# A minibinder against nucleoside-triphosphatase H5T41_08580

Target sequence: MASDFKIKKNFLITGPPGIGKTTVITKVAKTLESECGGFYTTEVRIKGIRKGFKIITLDGMSGILADVSLCNAPKVGKYGVNLEDIERIAVASIEKAMITKKIVIIDEIGKMEVLSPSFRCAVIAALDSSKLVVGTIPEKGDPFFNKIREREDVEILVVSFNNRDDLPDFILQRLRKFLSADDQ

Starting binder, 72 residues: SQEEENEALREAILEELRQLRELAARRGKDDSVIQAAVEALFRMANGDPPDEVILQSLVRMLPILREVIERQ

The two are predicted to dock like this:
């Protein structure tokens, strides 16, 4: 059957570290707060030195994504990755959002998170569903990222200093089209 | 065997999903959010062969869906 057209309902932001990807995502999530679930990540710094990353869910839970002090954990660069918190907090937030929300926030589909098979499965399930996905993804790395970038239902948005202040509204316009059609 | 256990779990999950879909319809809880959730969970459960990681995700998600349908 030849009806393979896929509507771009998944909006993934990419760009250099520190460019402001999380700020774009959190502005979108705050504007559509009641429609969104999932998680975002933030850096942890001590005296200006990055020591790790936290997971923060949209319903207020938090955990450790990675930290230099996690010596007995799998490593990405100098950071030990907290697989338990990825699964109990980040994956759980995706799973809950797929049940209770219209928009799933995933910041980030990243090198640390994909060490969890449960995380990989949750991301694919969300992308395959009728839910809207808004998230971030690295420009390169694990082949999993390329498979996601190549999906016909994914729109990749490259963040730059020139456009980052406009991207939240750009994404919101896209999401609102889906949300108002769903109301009809 | 693990394969036999996975298939039995998948069958139990599919039966629970069928019951939840019917329950949602009877309670008038078939709005677009719930319909999308049910469709997504059926798609996950019907993967072949059954994937243990996916099945465990479904085990975690089913109680959430039941609670949403039964609330109110």
């Amino acid at each position: 059957m030849a009806s393979d057209f896929k509507i771009k309902k998944n909006f993934l932001i990419t760009g250099p570290p520190g460019i402001g990807k999380t700020t774009v995502i959190t502005k979108v999530a705050k504007t559509l707060e009641s429609e969104c679930g999932g998680f975002y990540t933030t850096e942890v710094r001590i005296k200006g030195i990055r020591k790790g990353f936290k997971i923060i869910t949209l319903d207020g839970m938090s955990g450790i994504l990675a930290d230099v002090s996690l010596c007995n954990a799998p490593k990405v660069g100098k950071y030990g990755v907290n697989l338990e918190d990825i699964e109990r907090i980040a994956v759980a937030s995706i799973e809950k959002a797929m049940i209770t929300k219209k928009i799933v926030i995933i910041d980030e589909i990243g090198k640390m998170e994909v060490l969890s098979p449960s995380f990989r499965c949750a991301v694919i399930a969300a992308l395959d569903s009728s839910k809207l996905v808004v998230g971030t993804i690295p420009e390169k790395g694990d082949p999993f990222f390329n498979k996601i970038r190549e999906r016909e239902d994914v729109e990749i948005l490259v963040v730059s200093f020139n456009n980052r202040d406009d991207l939240p509204d750009f994404i919101l316009q896209r999401l609102r089209k889906f949300l108002s059609a769903d109301d009809q | 065997s693990q394969e036999e256990e996975n298939e039995a779990l998948r069958e139990a999950i599919l039966e629970e999903l069928r019951q939840l879909r019917e329950l949602a319809a009877r309670r008038g809880k078939d709005d677009s959010v719930i319909q999308a959730a049910v469709e997504a969970l059926f798609r996950m459960a019907n993967g072949d062969p059954p994937d243990e990681v996916i099945l465990q995700s479904l085990v975690r998600m089913l109680p959430i869906l039941r609670e949403v349908i039964e609330r109110q």

The target site comprised helical residues, including E95, K96, M98, I99, T100, P117, S118, C121, A125, D128 and D182, and the loop residues K101, K102 and S129 to K131. The binder met it with helices 2 and 3. Below, residues numbered above 72 belong to the target, and the rest to the binder unless stated. All structures and binding effects here were predicted by computation, and none was measured.

## The face of helices 2 and 3

With S57->F and M61->F, the starting design was predicted to bind much more weakly. In helix 3, S57 had hydrogen-bonded to E95, while M61 lay against E95, M98 and I99. No reliable pose emerged, perhaps because two rigid rings could not fit where a small hydroxyl and a flexible chain had been.

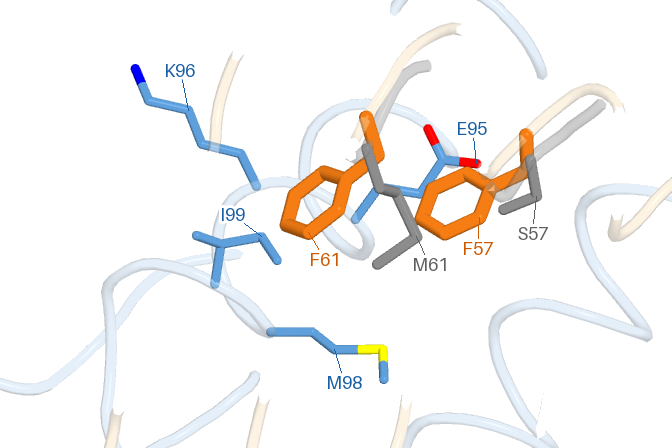
S57->F and M61->F laid onto the earlier pose near E95, M98 and I99, with old side chains gray, new ones orange and target residues blue. Each close-up shows one of several predicted models, with close polar atoms joined by dashes; only those that persist from model to model count as bonds in the text.

Predicted affinity fell sharply with I34->V and A37->H in helix 2. I34 had only grazed I99, whereas A37 rested against it. The mutant could not be placed with confidence; a bulky, polar histidine may have crowded that hydrophobic contact.

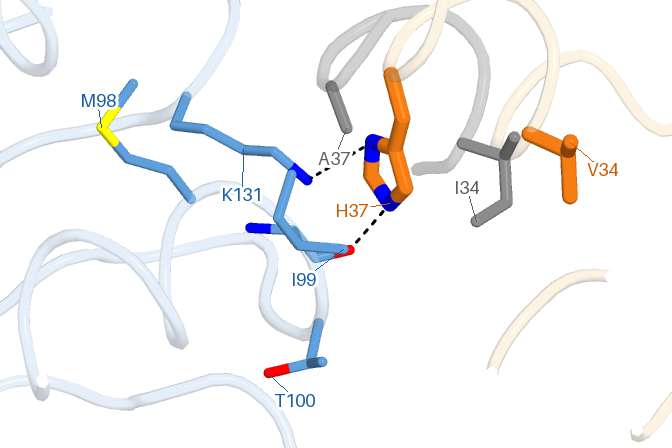
I34->V and A37->H near the target's M98, I99, T100 and K131.

The pair I34->W and R60->I made predicted binding far weaker, again without a dependable pose. Isoleucine could not reproduce the salt bridge from R60 in helix 3 to E95, and tryptophan added considerable bulk near I99. Either could have been responsible.

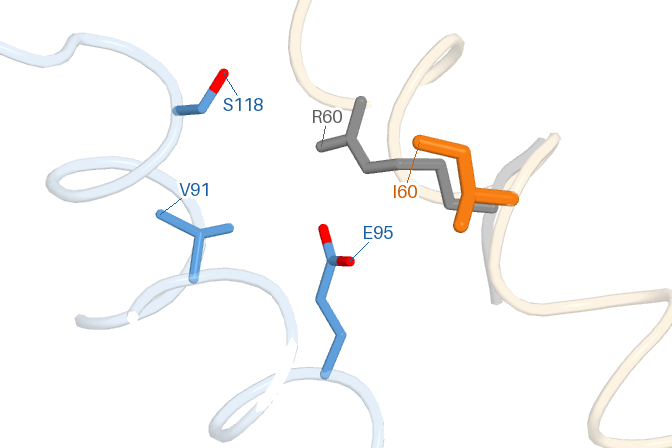
R60->I laid onto the earlier pose, beside the target's V91, E95 and S118.

A mutant carrying A37->G and I54->T was predicted to bind much more tightly and became the best design so far. G37 only brushed M98, I99 and K131, and T54 in helix 3 kept isoleucine's contact with C121. V33 gained a contact with K101, while L41 lost its contact with I99. Smaller residues may have let the helices settle better, though neither replacement was tested alone.

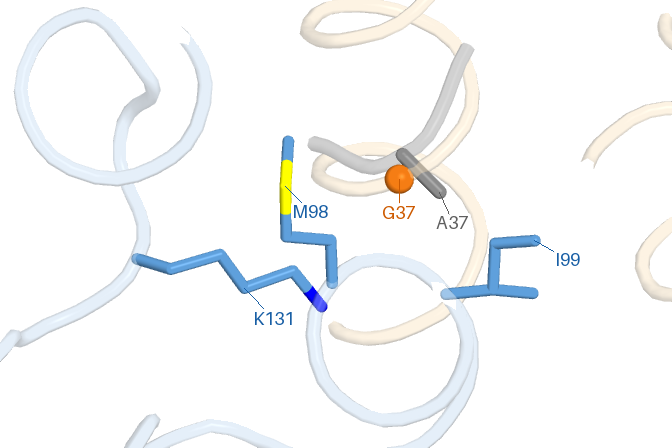
A37->G with the target's M98, I99 and K131.

## Helix 1, away from the site

Predicted affinity was essentially unchanged by E11->Q and E22->A, which were not kept. Both removed negative charges from helix 1, but neither position touched the target steadily before or after.

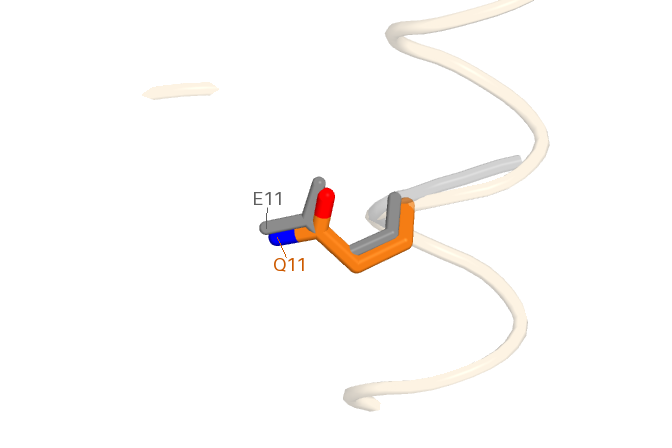
E11->Q, with no target residue close enough to draw.

## Contacts around C121 and D128

Introducing M44->F and V53->F lowered predicted affinity greatly. In helix 2, F44 added C121 to methionine's contact with A125. In helix 3, however, F53 touched only P117, where valine had covered P117, S118 and C121. T54 also lost C121, and R43 stopped resting on D128, suggesting that the rings disturbed the fit of their neighbours.

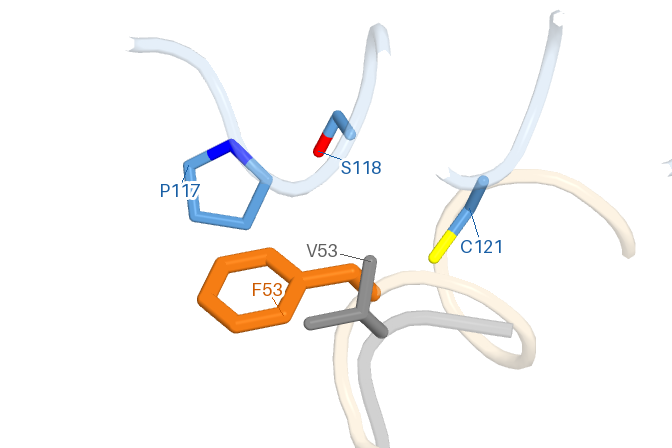
V53->F beside the target's P117, S118 and C121.

The mutant with I34->T and S57->V was predicted to bind more weakly. T34 no longer grazed I99, and V57 exchanged serine's hydrogen bond to E95 for packing against E95, S118 and C121. V53 lost C121, while L41 and V68 gained contacts with I99, and R60 packed against E95. The added packing apparently did not make up for what was lost.

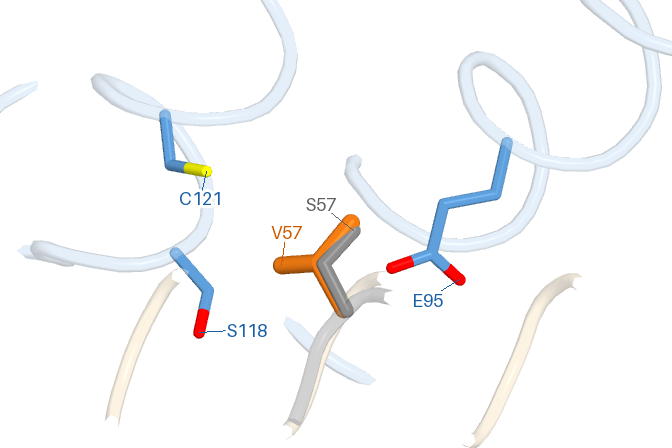
S57->V among the target's E95, S118 and C121.

Predicted binding became much weaker with R43->Y and V68->I. In helix 2, tyrosine still lay against D128 but lacked arginine's hydrogen bond to its backbone, and brought no positive charge to this acidic residue. In helix 3, I68 skimmed I99 and T100 as valine had, while I64 lost K96. The change at 43 seemed the likelier cause.

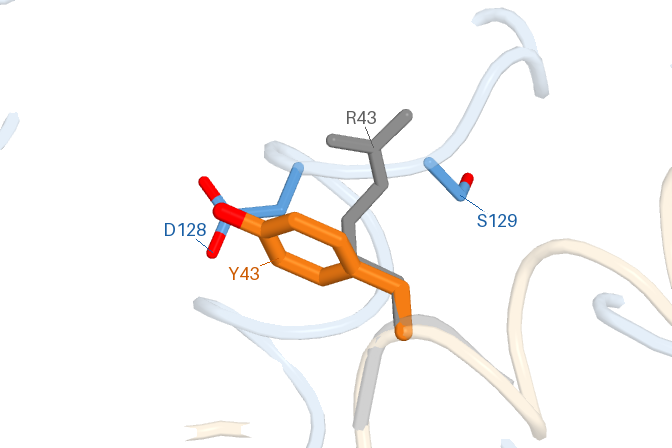
R43->Y next to the target's D128 and S129.

## The K131 loop and the charged positions

With E3->A and A36->G, predicted affinity rose, and both joined the best design so far. Position 3 in helix 1 had no steady target contact in either form. In helix 2, A36 had pressed against K131, whereas glycine only lightly touched S130 and K131. Removing the methyl group may have eased the approach to this loop, but its effect was not isolated.

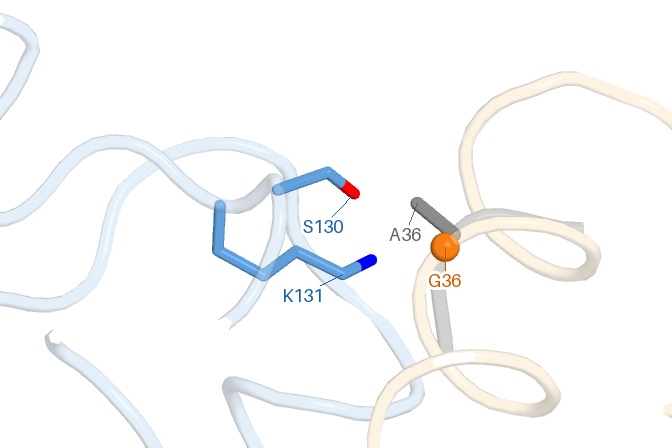
A36->G beside the target's S130 and K131.

Making the replacements R43->K and R60->K weakened predicted binding. K60 retained the salt bridge to E95, and K43 retained the backbone hydrogen bond to D128 but no longer packed against it. Charge alone seemed insufficient, and arginine's longer reach and broad, flat end may have mattered at one or both positions.

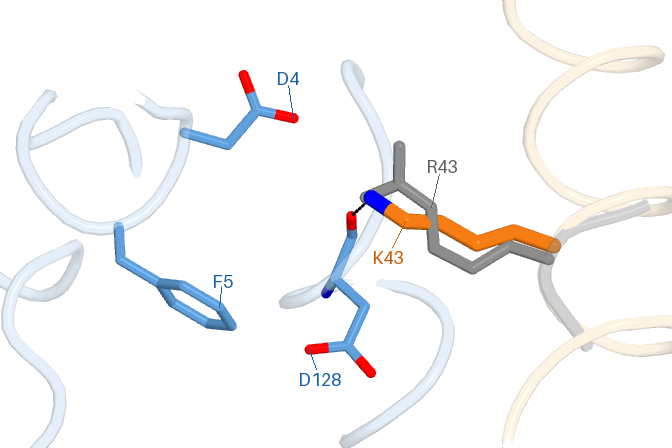
R43->K with the target's D4, F5 and D128.

The combination of E5->R and E22->A was predicted to bind more tightly and was carried forward. Neither helix 1 position contacted the target steadily before or after, so the contacts offered no explanation. E22->A had made no evident difference alongside E11->Q, which hinted at a role for E5->R without establishing it.

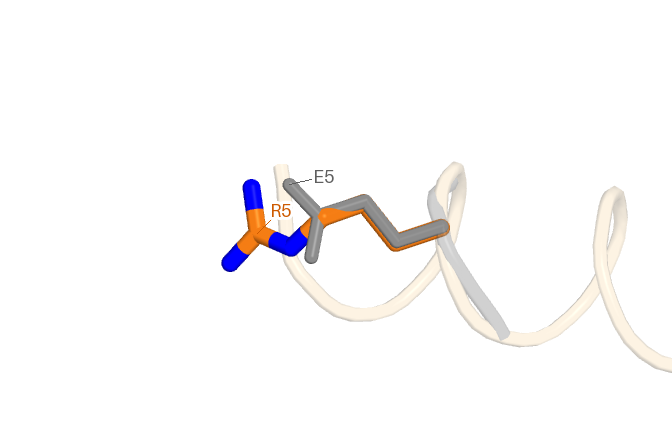
E5->R, with no target residue near enough to show.

## Helix 2 beside I99 and the adjoining loop

Predicted affinity dropped steeply with G37->F and V68->I, and no trustworthy pose was found. Both original residues had only skimmed the surface around I99. A phenyl ring probably needed more room than position 37 offered, although V68->I had also appeared in an earlier mutant with much weaker predicted binding.

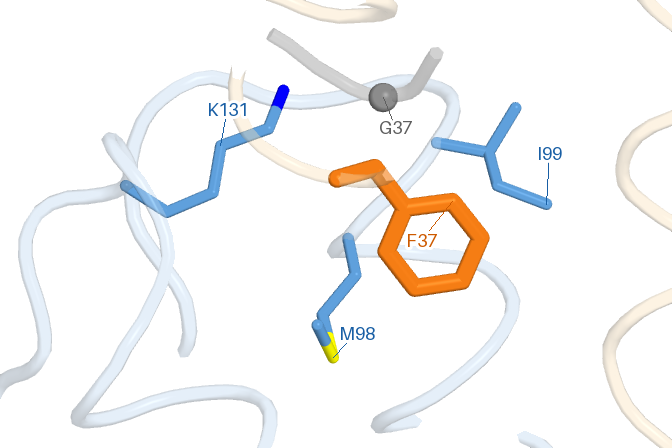
G37->F near the target's M98, I99 and K131.

For G37->V with T54->M, predicted binding was far weaker. V37 packed against I99, M54 maintained the C121 contact, and A40 gained S129. However, S32 lost its hydrogen bond to D182, and V33 lost T100 and K101. The branched valine may have levered that end of helix 2 away from the target.

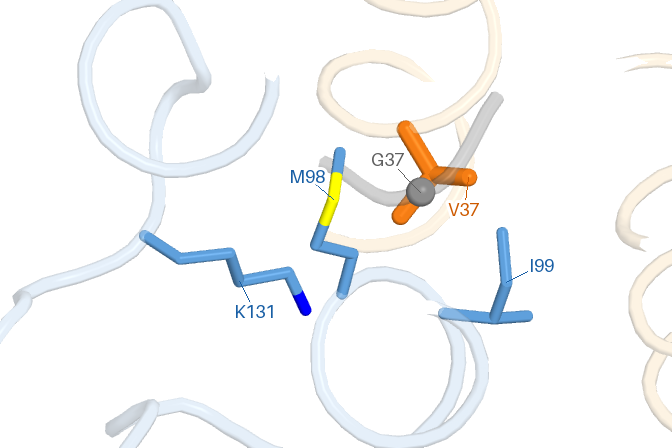
G37->V with the target's M98, I99 and K131.

The replacements V33->Q and T54->L reduced predicted affinity. Glutamine kept valine's contacts with K101 and K102 and its backbone hydrogen bond to K131, but lost T100. L54 still touched C121. A longer, polar chain may have suited the loop less well than compact valine, though leucine could also have contributed.

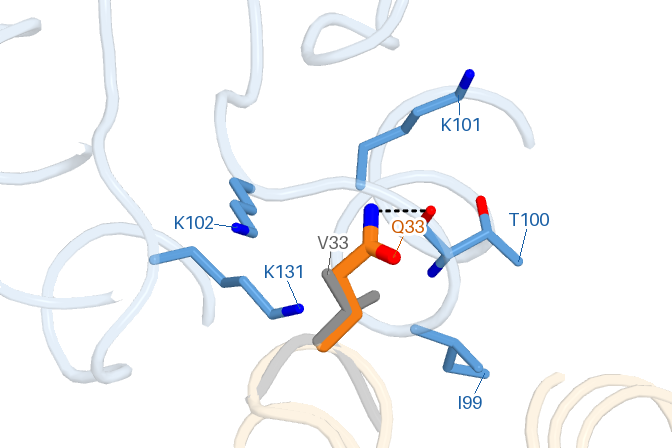
V33->Q among the target's I99, T100, K101, K102 and K131.

## The surroundings of E95 and A125

With V33->I and R60->P, the binder was predicted to bind much more weakly. I33 lost K101 but kept valine's other contacts. P60 gave up the E95 salt bridge and had no steady target contact. V53 lost P117 and C121, and M61 lost M98, while A40, L41 and M44 gained M98, I99 and E95, respectively. This rearrangement was consistent with proline distorting helix 3.

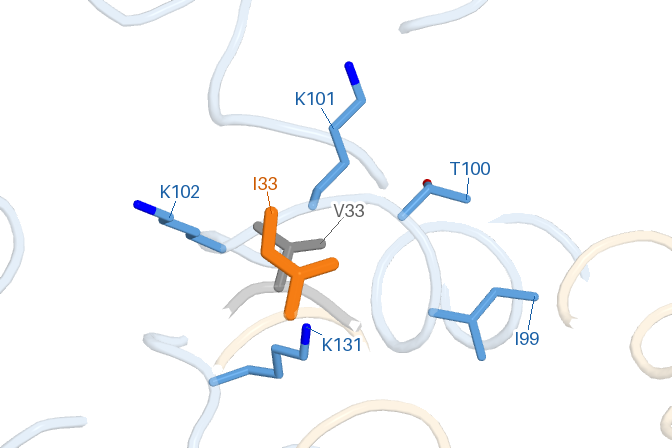
V33->I among the target's I99, T100, K101, K102 and K131.

R43->Y together with M44->E brought a large fall in predicted affinity. Y43 lay against D128, as arginine did in the best design so far. E44 still touched A125 but placed a negative charge near D128, probably causing repulsion. T54 lost C121 and M61 lost M98 and I99, although L41 gained I99.

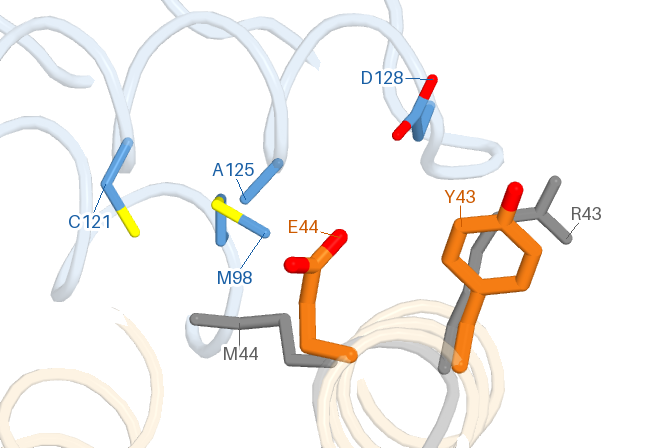
R43->Y and M44->E near the target's M98, C121, A125 and D128.

Predicted binding was much weaker with R60->W and L65->M, and the mutant had no credible pose. Tryptophan could not form the salt bridge to E95, and methionine replaced a branched leucine that had rested on I99 from helix 3. The missing charge was a plausible cause, but the two effects could not be separated.

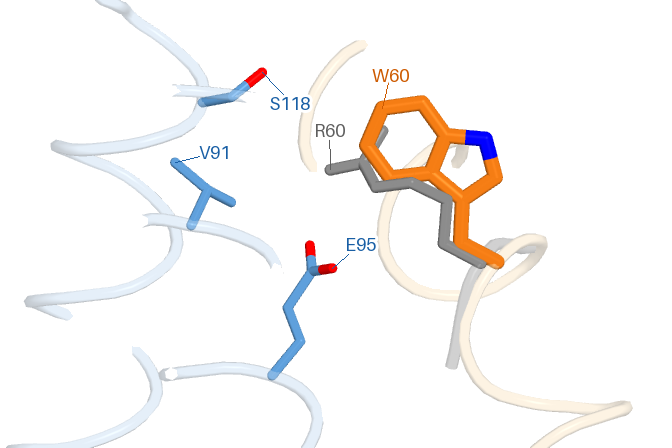
R60->W laid onto the earlier pose, beside the target's V91, E95 and S118.

## What the target wants from a binder

The best design overall carried E3->A, E5->R, E22->A, A36->G, A37->G and I54->T. It had a confidently modelled interface and was predicted to bind much more tightly than the start.

Final sequence: SQAERNEALREAILEELRQLRALAARRGKDDSVIQGGVEALFRMANGDPPDEVTLQSLVRMLPILREVIERQ

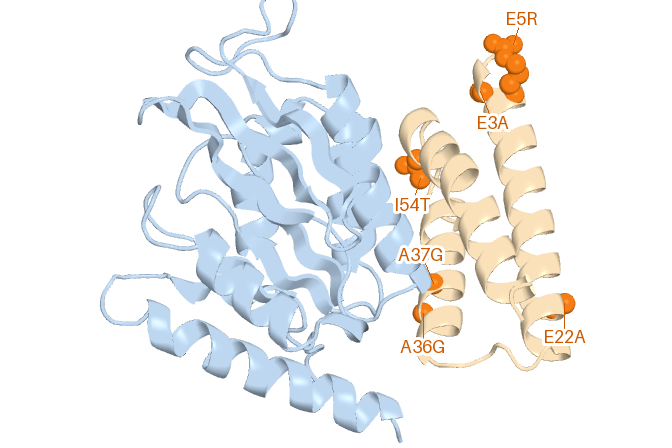
The final complex, with the target pale blue, the binder pale orange and side chains that differ from the start as orange spheres.

The predictions favored polar partners for the target's acidic residues: S57 and R60 at E95, R43 against D128, and S32 at D182. Nonpolar residues supplied most of the packing, with M61, I64 and L65 around I99, M44 on A125, V53 across P117, S118 and C121, and V33 against T100 to K102 while its backbone bonded to K131. Small residues were favored nearby: glycine at 36 and 37, and threonine at 54.

The predictions argued against bulk at 37, aromatic rings at 43, 44, 53, 57, 60 or 61, a negative charge near D128, proline in helix 3, and giving up either arginine. Because replacements came in pairs, these preferences remained inferences, but together they favored a close fit with the polar contacts preserved over simply adding packing.